# Substitution by substitution: a minibinder for a TonB domain

The target is a TonB C-terminal domain-containing protein from the Telluria group.

Target sequence: MMFRFDLRLLGIALLCGSFAGRTAFAQEAEHPTHQADRSARVNLPGCARPQYPRSALLLEAEGTVTLSYLIGADGTVKESRVFRSSGNAELDEAARIALAKCRFDPAVVDGQPVEAWTKMQYLWKLDARPMYSF

Starting minibinder: MSKVDKFVKDLKETLKKNGLKFYIYYPSEYDEDGNRVASIIEHIESEKQEKVLIELKKKYGFKVPEE

Co-folded model of the target and the binder:
């Protein structure tokens, strides 16, 4: 999804050059190679460990939840959603709340931070299945 | 080596081989009741990557969302 292909066609910029208001969208002006385009993404040092919800532990509930976060150009979480449920609402909500507390880096397009959605997957897994439970 | 440990090893190798972006991994820890738990966070950059992650989870018998 990079707009770099549009940059290669400087001849096309003749049309866009007539409309200064479209500079940030219609073309990459002047090769903003000093800041590479990137998607919005989680910043690892800014995350706290989610705790396994106790009721989910008692039920031995496990699963994979997919989460979507709307990350503002300033790196703040503007909205969070469960994109795809784990099958357990408590696991879904616990992950959504905990990962919303992470720090995020905003998306960058044409050298400018922009508001964008990012998607994350979180696995809840109990690794203590006792070999002595038989 | 637990199923989670094997999954994490395979995941790291798969991401590396495909040049896929970084993820947060919380290795196995103990909860308040002494259960060993593992939590794995993946940044999803593409639908292809998401499908690979789901298939890998299926390979190790982990529950995945139904479509």
């Amino acid at each position: 999804m990079m707009f770099r292909f549009d940059l290669r066609l400087l001849g096309i910029a003749l049309l866009c050059g007539s409309f200064a208001g479209r500079t940030a969208f219609a073309q990459e002006a002047e090769h903003p190679t000093h800041q590479a385009d990137r998607s919005a993404r989680v910043n690892l040092p800014g995350c706290a460990r989610p705790q396994y919800p106790r009721s989910a532990l008692l039920l031995e509930a496990e699963g994979t939840v997919t989460l979507s976060y709307l990350i503002g150009a300033d790196g703040t979480v503007k909205e969070s959603r469960v994109f795809r449920s784990s099958g357990n609402a408590e696991l879904d909500e616990a992950a959504r709340i905990a990962l919303a507390k992470c720090r995020f880096d905003p998306a960058v397009v044409d050298g400018q931070p922009v508001e964008a959605w990012t998607k994350m997957q979180y696995l809840w897994k109990l690794d203590a299945r006792p070999m002595y439970s038989f | 080596m637990s199923k989670v440990d094997k999954f994490v090893k395979d995941l790291k190798e798969t991401l590396k081989k495909n040049g896929l972006k970084f993820y947060i991994y919380y290795p196995s820890e103990y909860d308040e009741d002494g259960n060993r738990v593992a939590s794995i966070i993946e940044h999803i950059e593409s639908e292809k990557q998401e499908k690979v992650l789901i298939e890998l989870k299926k390979k190790y018998g982990f529950k995945v969302p139904e479509e």

All structures and binding outcomes here are computational predictions, and none has been measured.

## Step 1: I40Q

Q: What happens when glutamine replaces Ile40 in the binder's second strand?

A: I40Q reduces predicted binding, so the starting design stays. Ile40 pairs its backbone with target Leu123 and rests its side chain against the same residue. With glutamine, the binder cannot be placed reliably on the target. A polar amide is probably a poor neighbour for that leucine.

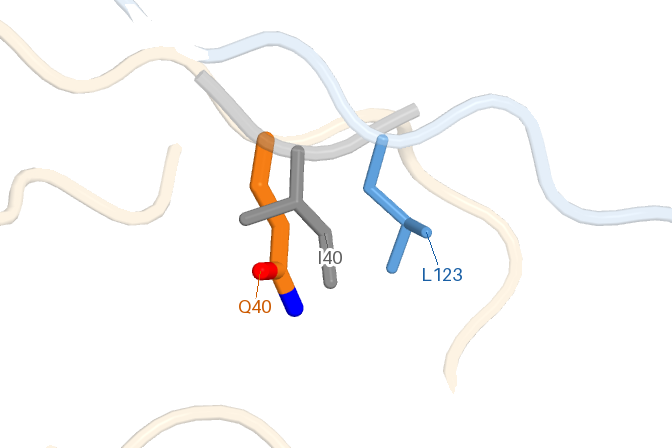
I40Q beside target Leu123, with the old side chain in gray, the new one in orange and the target in blue. Dashes in these pictures mark polar contacts in a single prediction; only those that persist from model to model count as bonds in the text.

## Step 2: I41F+E45G

Q: How does the binder respond to a ring at position 41 and a glycine at 45?

A: I41F+E45G is predicted to impair binding and is dropped. Binder Ile41, on the second strand, nestles against target Leu99 and Tyr122, while Glu45 in the following loop only grazes target Ser39. The variant yields no dependable complex. Phenylalanine may crowd the site, or glycine may loosen the loop, but the pair leaves the cause open.

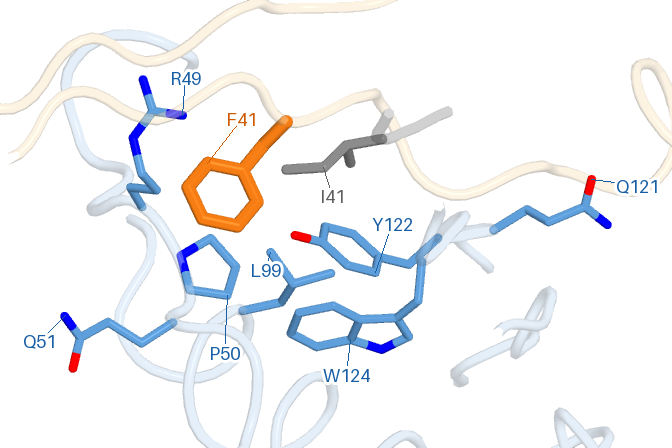
I41F, overlaid on the earlier design's pose, with target residues including Leu99, Tyr122 and Trp124.

## Step 3: E45K+K63Q

Q: What comes of reversing one loop charge and removing another?

A: Predicted binding is reduced with E45K+K63Q, and neither substitution is kept. Binder Glu45 has only its marginal contact with target Ser39, and binder Lys63 has a backbone hydrogen bond to target Thr64, which glutamine could in principle retain. No reliable pose emerges, and the old contacts do not explain why.

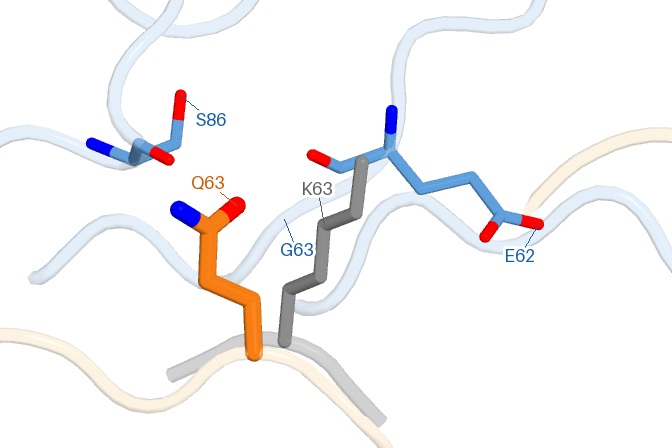
K63Q, overlaid on the earlier design's pose, near target Glu62, Gly63 and Ser86.

## Step 4: E42I+I44K

Q: What if binder position 42 turns hydrophobic while 44 becomes charged?

A: E42I+I44K is expected to reduce affinity and is set aside. Binder Glu42 and Ile44 pair their backbones with target Gln121 and Lys119, respectively, and Ile44 also lies against target Lys119, Met120 and Gln121. The variant's placement is uncertain. A lysine beside target Lys119 could trade packing for charge repulsion, though losing Glu42 may matter as well.

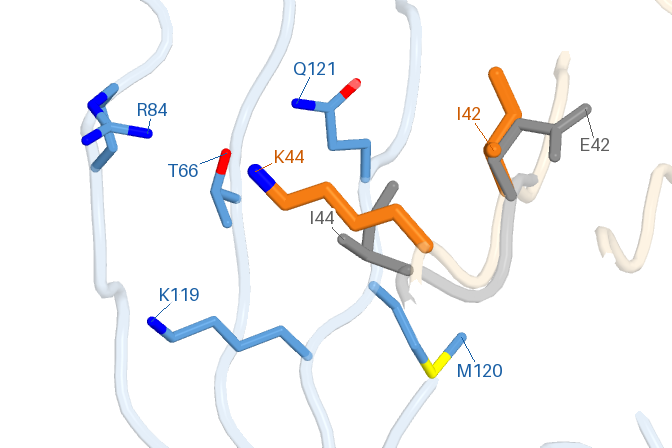
I44K and E42I with target Thr66, Arg84, Lys119, Met120 and Gln121.

## Step 5: Y25F

Q: Does the hydroxyl of Tyr25, on the binder's first strand, make a difference?

A: Y25F leaves predicted binding essentially unchanged. The tyrosine has no consistent target contact, whereas phenylalanine settles against target Cys47. A nonpolar ring suits cysteine, but the contact brings no clear benefit, and Tyr25 stays.

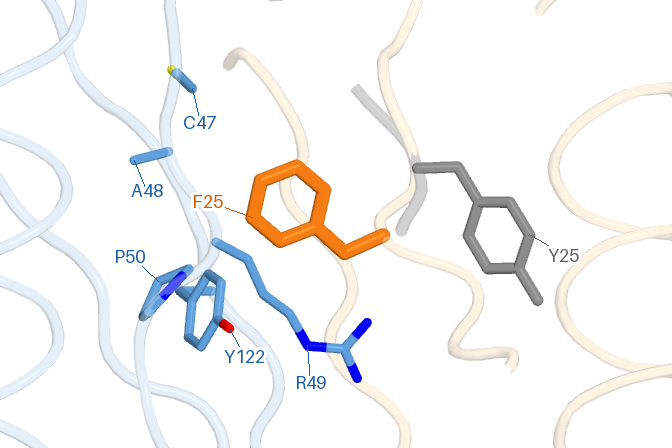
Y25F with target Cys47, Ala48, Arg49, Pro50 and Tyr122.

## Step 6: S28Y

Q: What does a large aromatic side chain do at binder loop position 28?

A: Predicted binding is about the same with S28Y. Serine makes no lasting contact, and tyrosine merely brushes target Arg49, apparently too lightly to matter. The starting sequence remains the best design so far.

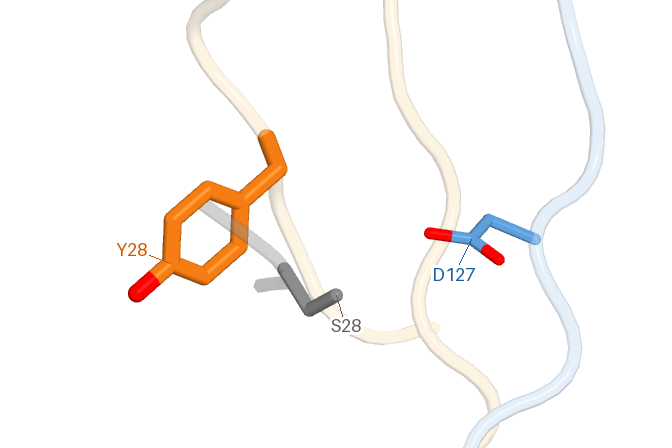
S28Y shown with target Asp127.

## Step 7: S2T+L53F

Q: What follows from threonine near the binder's N-terminus and phenylalanine in its second helix?

A: S2T+L53F is expected to enhance affinity greatly, and becomes the best design so far. Binder Thr2 keeps serine's hydrogen bond to target Asp127 and adds packing against it, plausibly through its extra methyl group. Binder Phe53, like the leucine before it, only skims target Gln121.

Farther away, binder Glu66 gains a backbone pairing with target Ser85 and a contact with target Gly87. This suggests a better-seated C-terminal tail, although neither substitution can take the credit alone.

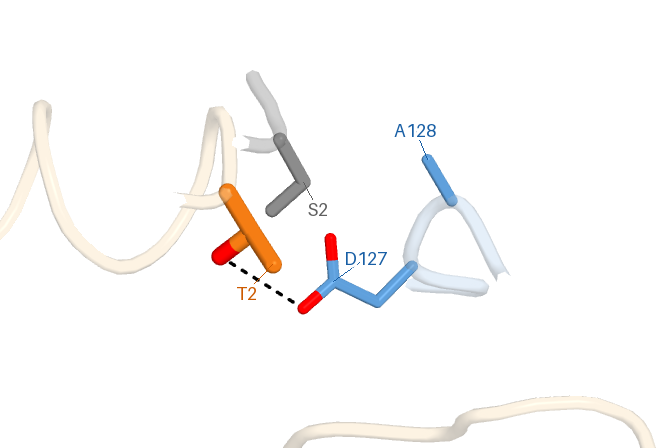
S2T beside target Asp127 and Ala128.

## Step 8: E29D+I44N

Q: How do a shorter acid at position 29 and an amide at 44 fare in the binder's loops?

A: E29D+I44N sharply reduces predicted binding and is discarded. Binder Glu29 forms a salt bridge with target Arg49, and binder Ile44 covers target Lys119 through Gln121. No trustworthy complex is found for the variant. Aspartate may fall short of the arginine, while asparagine, like lysine earlier, may give up useful hydrophobic packing at 44.

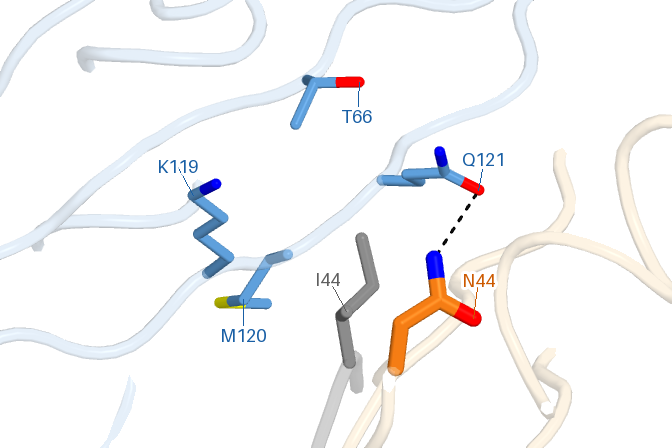
I44N with target Thr66, Lys119, Met120 and Gln121.

## Step 9: E42M

Q: What does methionine do in place of Glu42 on the binder's second strand?

A: E42M is predicted to impair binding severely, so glutamate stays. Its one consistent interaction is a backbone hydrogen bond with target Gln121, which methionine could also make, yet the variant has no convincing pose. The contacts do not account for this, though the negative charge might matter to the binder's fold or to longer-range attraction.

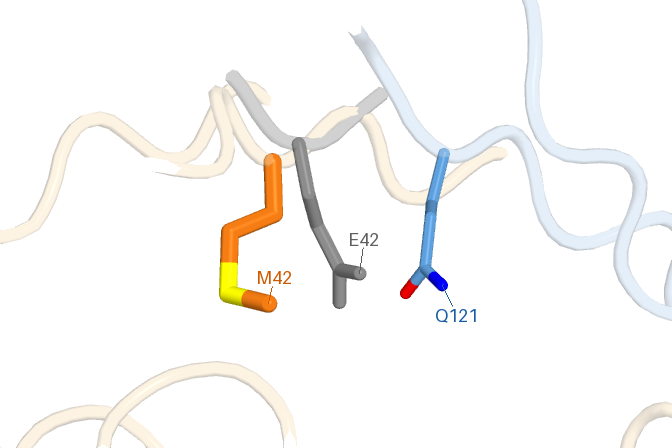
E42M beside target Gln121.

## Step 10: I40V

Q: What is the effect of trimming binder Ile40 by one carbon?

A: With I40V, predicted binding is improved, and the substitution joins S2T and L53F in the best design so far. Valine preserves both the backbone pairing and the packing with target Leu123. Elsewhere, binder Lys63 gains contact with target Gly63, while binder His43 loses its hydrogen bond to target Thr118.

Unlike glutamine, valine remains hydrophobic and beta-branched, which suits a strand. Its smaller size may let the surrounding surfaces fit more comfortably.

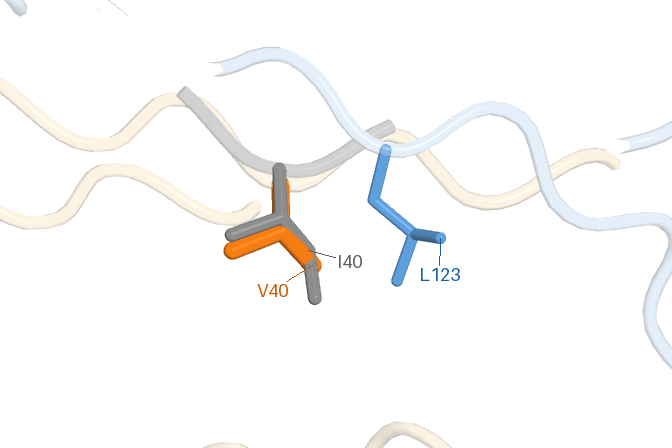
I40V beside target Leu123.

## Step 11: R36L+K57A

Q: What happens when two positive binder side chains become nonpolar?

A: R36L+K57A is expected to reduce affinity substantially and is not carried forward. In the loop before the second strand, binder Leu36 retains arginine's backbone bond and packing with target Asp127, but loses the salt bridge. In the second helix, Ala57 gives up lysine's contact with target Thr64 and hydrogen bond to target Gln121.

Binder Glu66 also lets go of target Ser85 and Gly87. Gains elsewhere, including the restored bond from binder His43 to target Thr118, do not compensate. The lost polar interactions are a likely cause, but either substitution could be responsible.

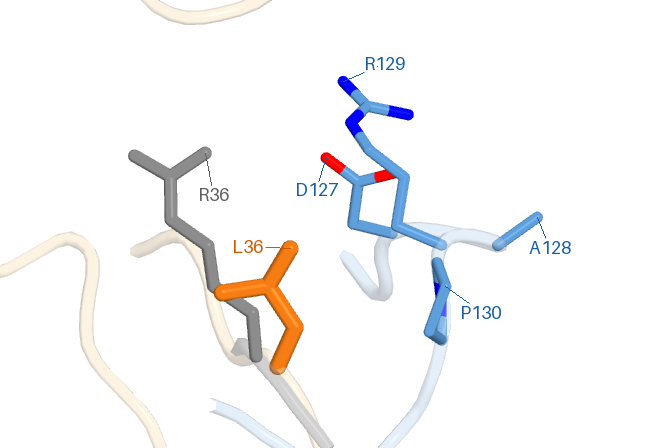
R36L with target Asp127, Ala128, Arg129 and Pro130.

## Step 12: F53Y

Q: What does adding a hydroxyl to Phe53 in the binder's second helix do?

A: F53Y greatly reduces predicted binding in this design, and the variant is dropped. Phenylalanine has only a glancing contact with target Gln121, and the tyrosine version cannot be positioned with confidence. So slight a contact offers no explanation for so large an effect.

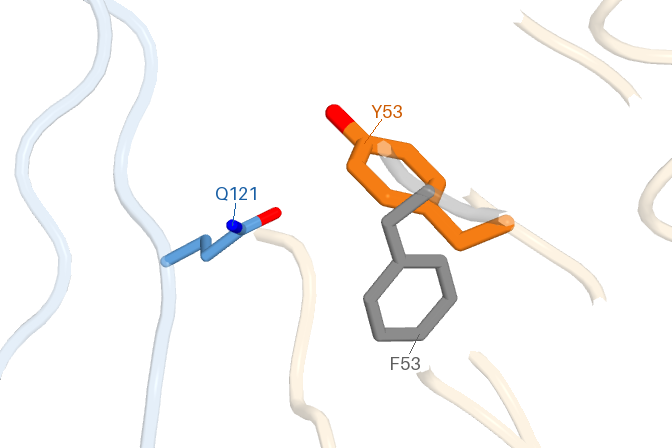
F53Y beside target Gln121.

## Step 13: E42M

Q: How does methionine at binder position 42 behave now that Val40 shares its strand?

A: Predicted binding is again much reduced by E42M, and Glu42 is retained. The backbone pairing with target Gln121 gives way to an uncertain pose. The same result in two backgrounds suggests that this side chain matters beyond its visible contacts.

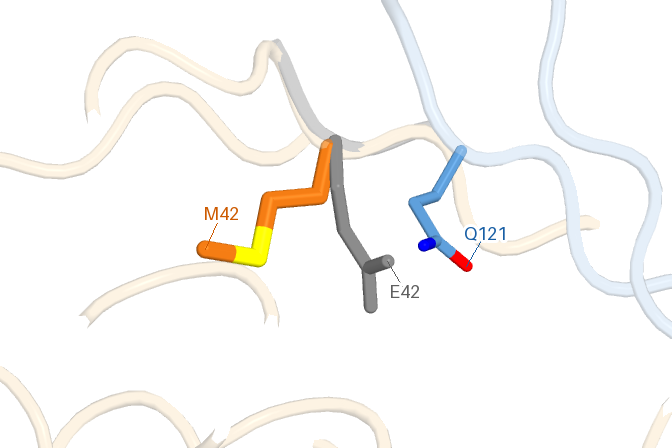
E42M with target Gln121.

## Step 14: T2A+F53Y

Q: What if tyrosine at binder position 53 comes together with alanine at position 2?

A: T2A+F53Y is predicted to improve binding, and both substitutions enter the best design so far. Where binder Thr2 leaned on target Asp127, alanine scarcely reaches it, and Tyr53 remains at the fringe of target Gln121. Binder Tyr23 now meets target Leu44, and binder His43 regains its hydrogen bond to target Thr118. Binder Glu50 loses its salt bridge to target Arg84.

This variant differs from that of step 12 only by T2A, so alanine makes the difference when Tyr53 is present. A small shift in how the binder sits is possible, but the local contacts do not reveal how the two positions are linked.

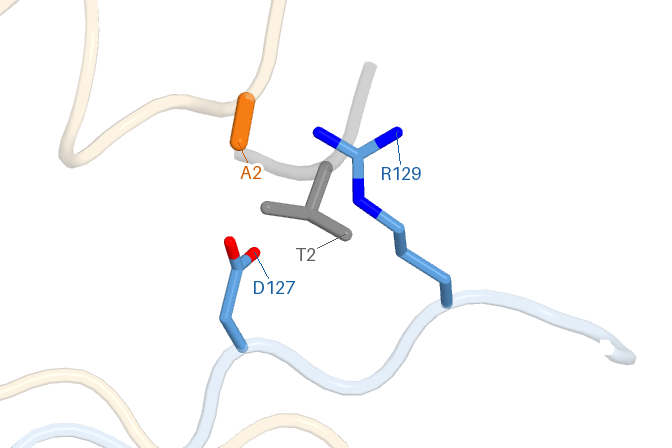
T2A with target Asp127 and Arg129.

## Step 15: P27S+P65E

Q: What comes of replacing two of the binder's loop prolines?

A: P27S+P65E lowers predicted affinity, so both prolines stay. Binder Pro27 rests against target Arg49, a contact serine does not maintain. Binder Pro65 touches target Thr64 and Arg84, whereas glutamate keeps only Arg84 and forms no salt bridge with it.

Binder Glu66 separates from target Ser85, and binder Tyr23 from target Leu44, although binder His43 and Glu45 pick up contacts. The rigid prolines may help hold their loops against the target.

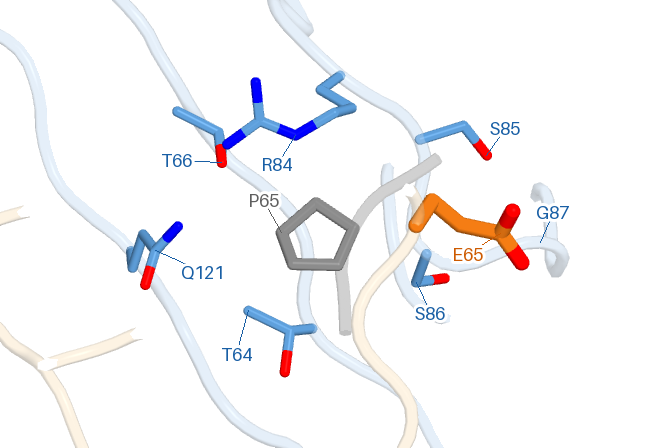
P65E with target residues including Thr64, Arg84 and Ser85.

## Step 16: L56V+P65E

Q: How does glutamate at 65 fare alongside valine at 56 in the binder's second helix?

A: L56V+P65E is predicted to impair binding strongly and is set aside. Neither leucine nor valine at 56 consistently touches the target. Binder Glu65 again lacks the contact with target Thr64, and binder Glu66 again loses its backbone bond to target Ser85. Binder Tyr23 and Asp31 also lose contacts, while Phe7 and Glu50 gain some.

The repeated changes in the tail point toward P65E. Valine, which is less suited to helices than leucine, may add a cost within the binder, but neither substitution is tested alone.

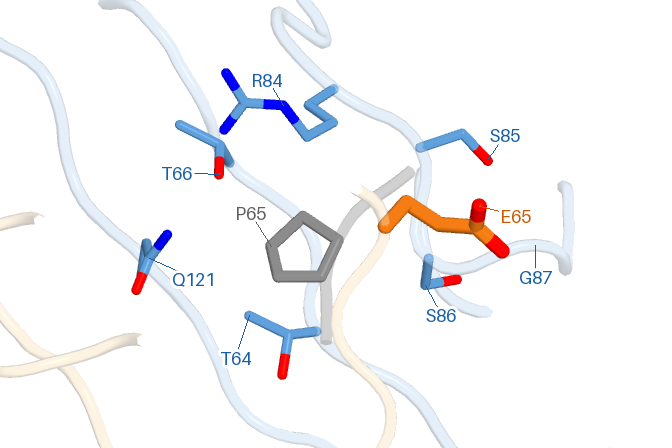
P65E among target residues including Thr64, Arg84, Ser85 and Gly87.

## Step 17: Y25F

Q: What does removing the hydroxyl of binder Tyr25 do in the current design?

A: This time Y25F reduces predicted binding, and tyrosine is kept. Tyr25 now lies against target Leu44. Phenylalanine holds that contact and adds target Cys47, but binder Tyr23 and Ile41 both come away from target Leu44, and binder Asp31 from target Leu57. The local gain seems to be outweighed by lost packing elsewhere.

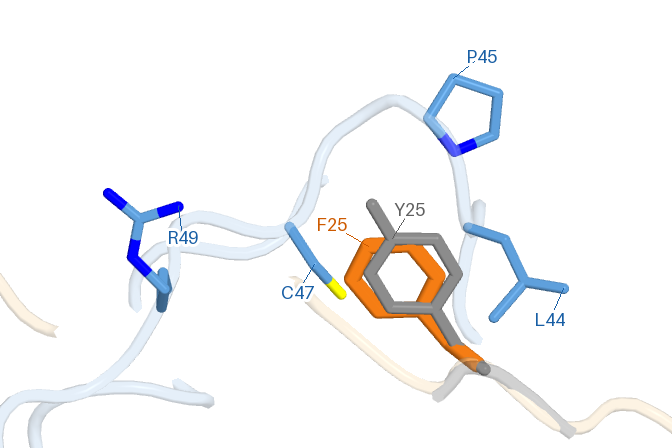
Y25F with target Leu44, Pro45, Cys47 and Arg49.

## Step 18: D5E+E45D

Q: What happens when two acidic binder residues change length but keep their charge?

A: A large drop in affinity is predicted for D5E+E45D, which is discarded. Binder Asp5, in the first helix, has no regular target partner, and loop residue Glu45 only brushes target Ser39 and Arg41. The variant has no reliable placement, and these sparse contacts leave the result unexplained.

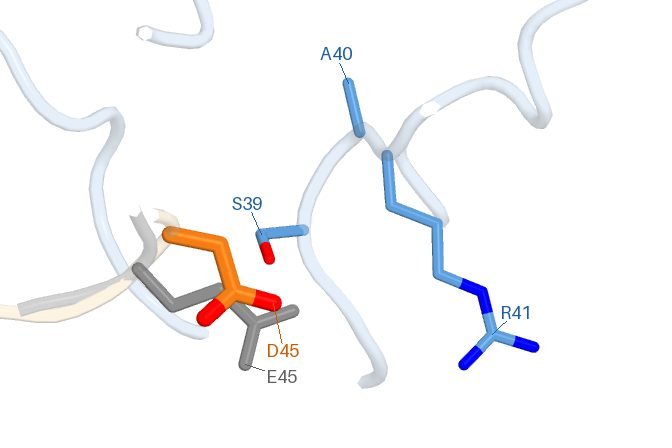
E45D with target Ser39, Ala40 and Arg41.

## Step 19: S28Y

Q: How does tyrosine at binder loop position 28 behave in the current design?

A: S28Y is now expected to reduce affinity, so serine stays. Ser28 has no persistent target contact, while Tyr28 gains a backbone hydrogen bond to target Arg49. That does not explain the decline, but it shows that an added bond need not improve the prediction.

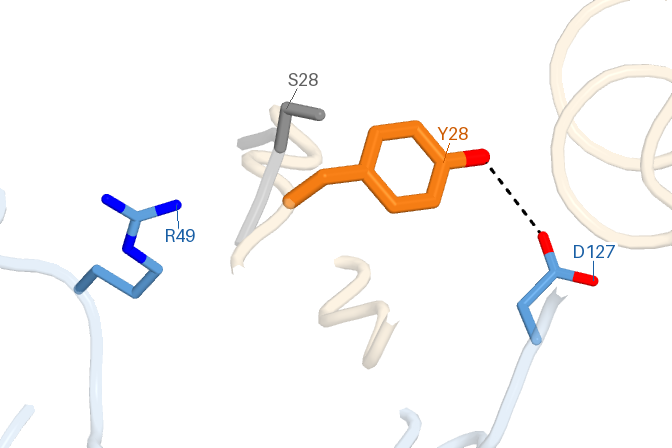
S28Y with target Arg49 and Asp127.

## The final design: S2A+I40V+L53Y

The overall best design comes from step 14, and its predicted binding is much improved over the start, with a confidently modelled interface.

Final sequence: MAKVDKFVKDLKETLKKNGLKFYIYYPSEYDEDGNRVASVIEHIESEKQEKVYIELKKKYGFKVPEE

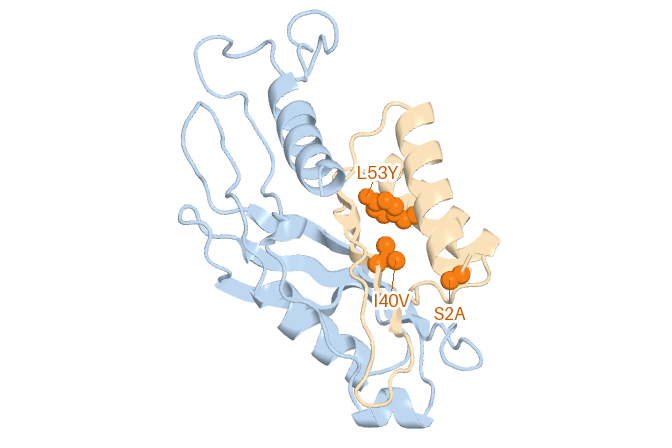
The whole final complex, with the target in pale blue, the binder in pale orange and the side chains of S2A, I40V and L53Y as orange spheres.

## What this target wants from a binder

The predictions favor a binder that lays a strand alongside the target's own. Binder Arg36, Ala38, Val40, Glu42 and Ile44 pair their backbones with target Asp127, Lys125, Leu123, Gln121 and Lys119, respectively. Branched hydrophobic side chains suit this stretch: valine at 40 against target Leu123, isoleucine at 41 against target Leu44, Leu99 and Tyr122, and isoleucine at 44 against target Lys119 and Met120.

Around that strand, the favored design matches polar partners. Binder Arg36 and Glu50 form salt bridges with target Asp127 and Lys119, while binder Ser39, His43 and Lys57 hydrogen-bond to target Tyr122, Thr118 and Gln121. The binder's aromatic Tyr23 and Tyr25 cover target Leu44, and its Phe62 lies on target Leu123 and Lys125. Its tail, with proline at 65, makes backbone bonds to target Thr64 and Ser85.

The predictions disfavor glutamine at binder position 40 and methionine at 42, and in the final background phenylalanine at 25 and tyrosine at 28. Paired substitutions also argue, less directly, against polar residues at 44, replacing Glu45 or Pro65, and removing the charges at 36 and 57. Tyr53 is favored with Ala2 but not with Thr2, so even positions that hardly touch the target are best judged in the context of the whole binder.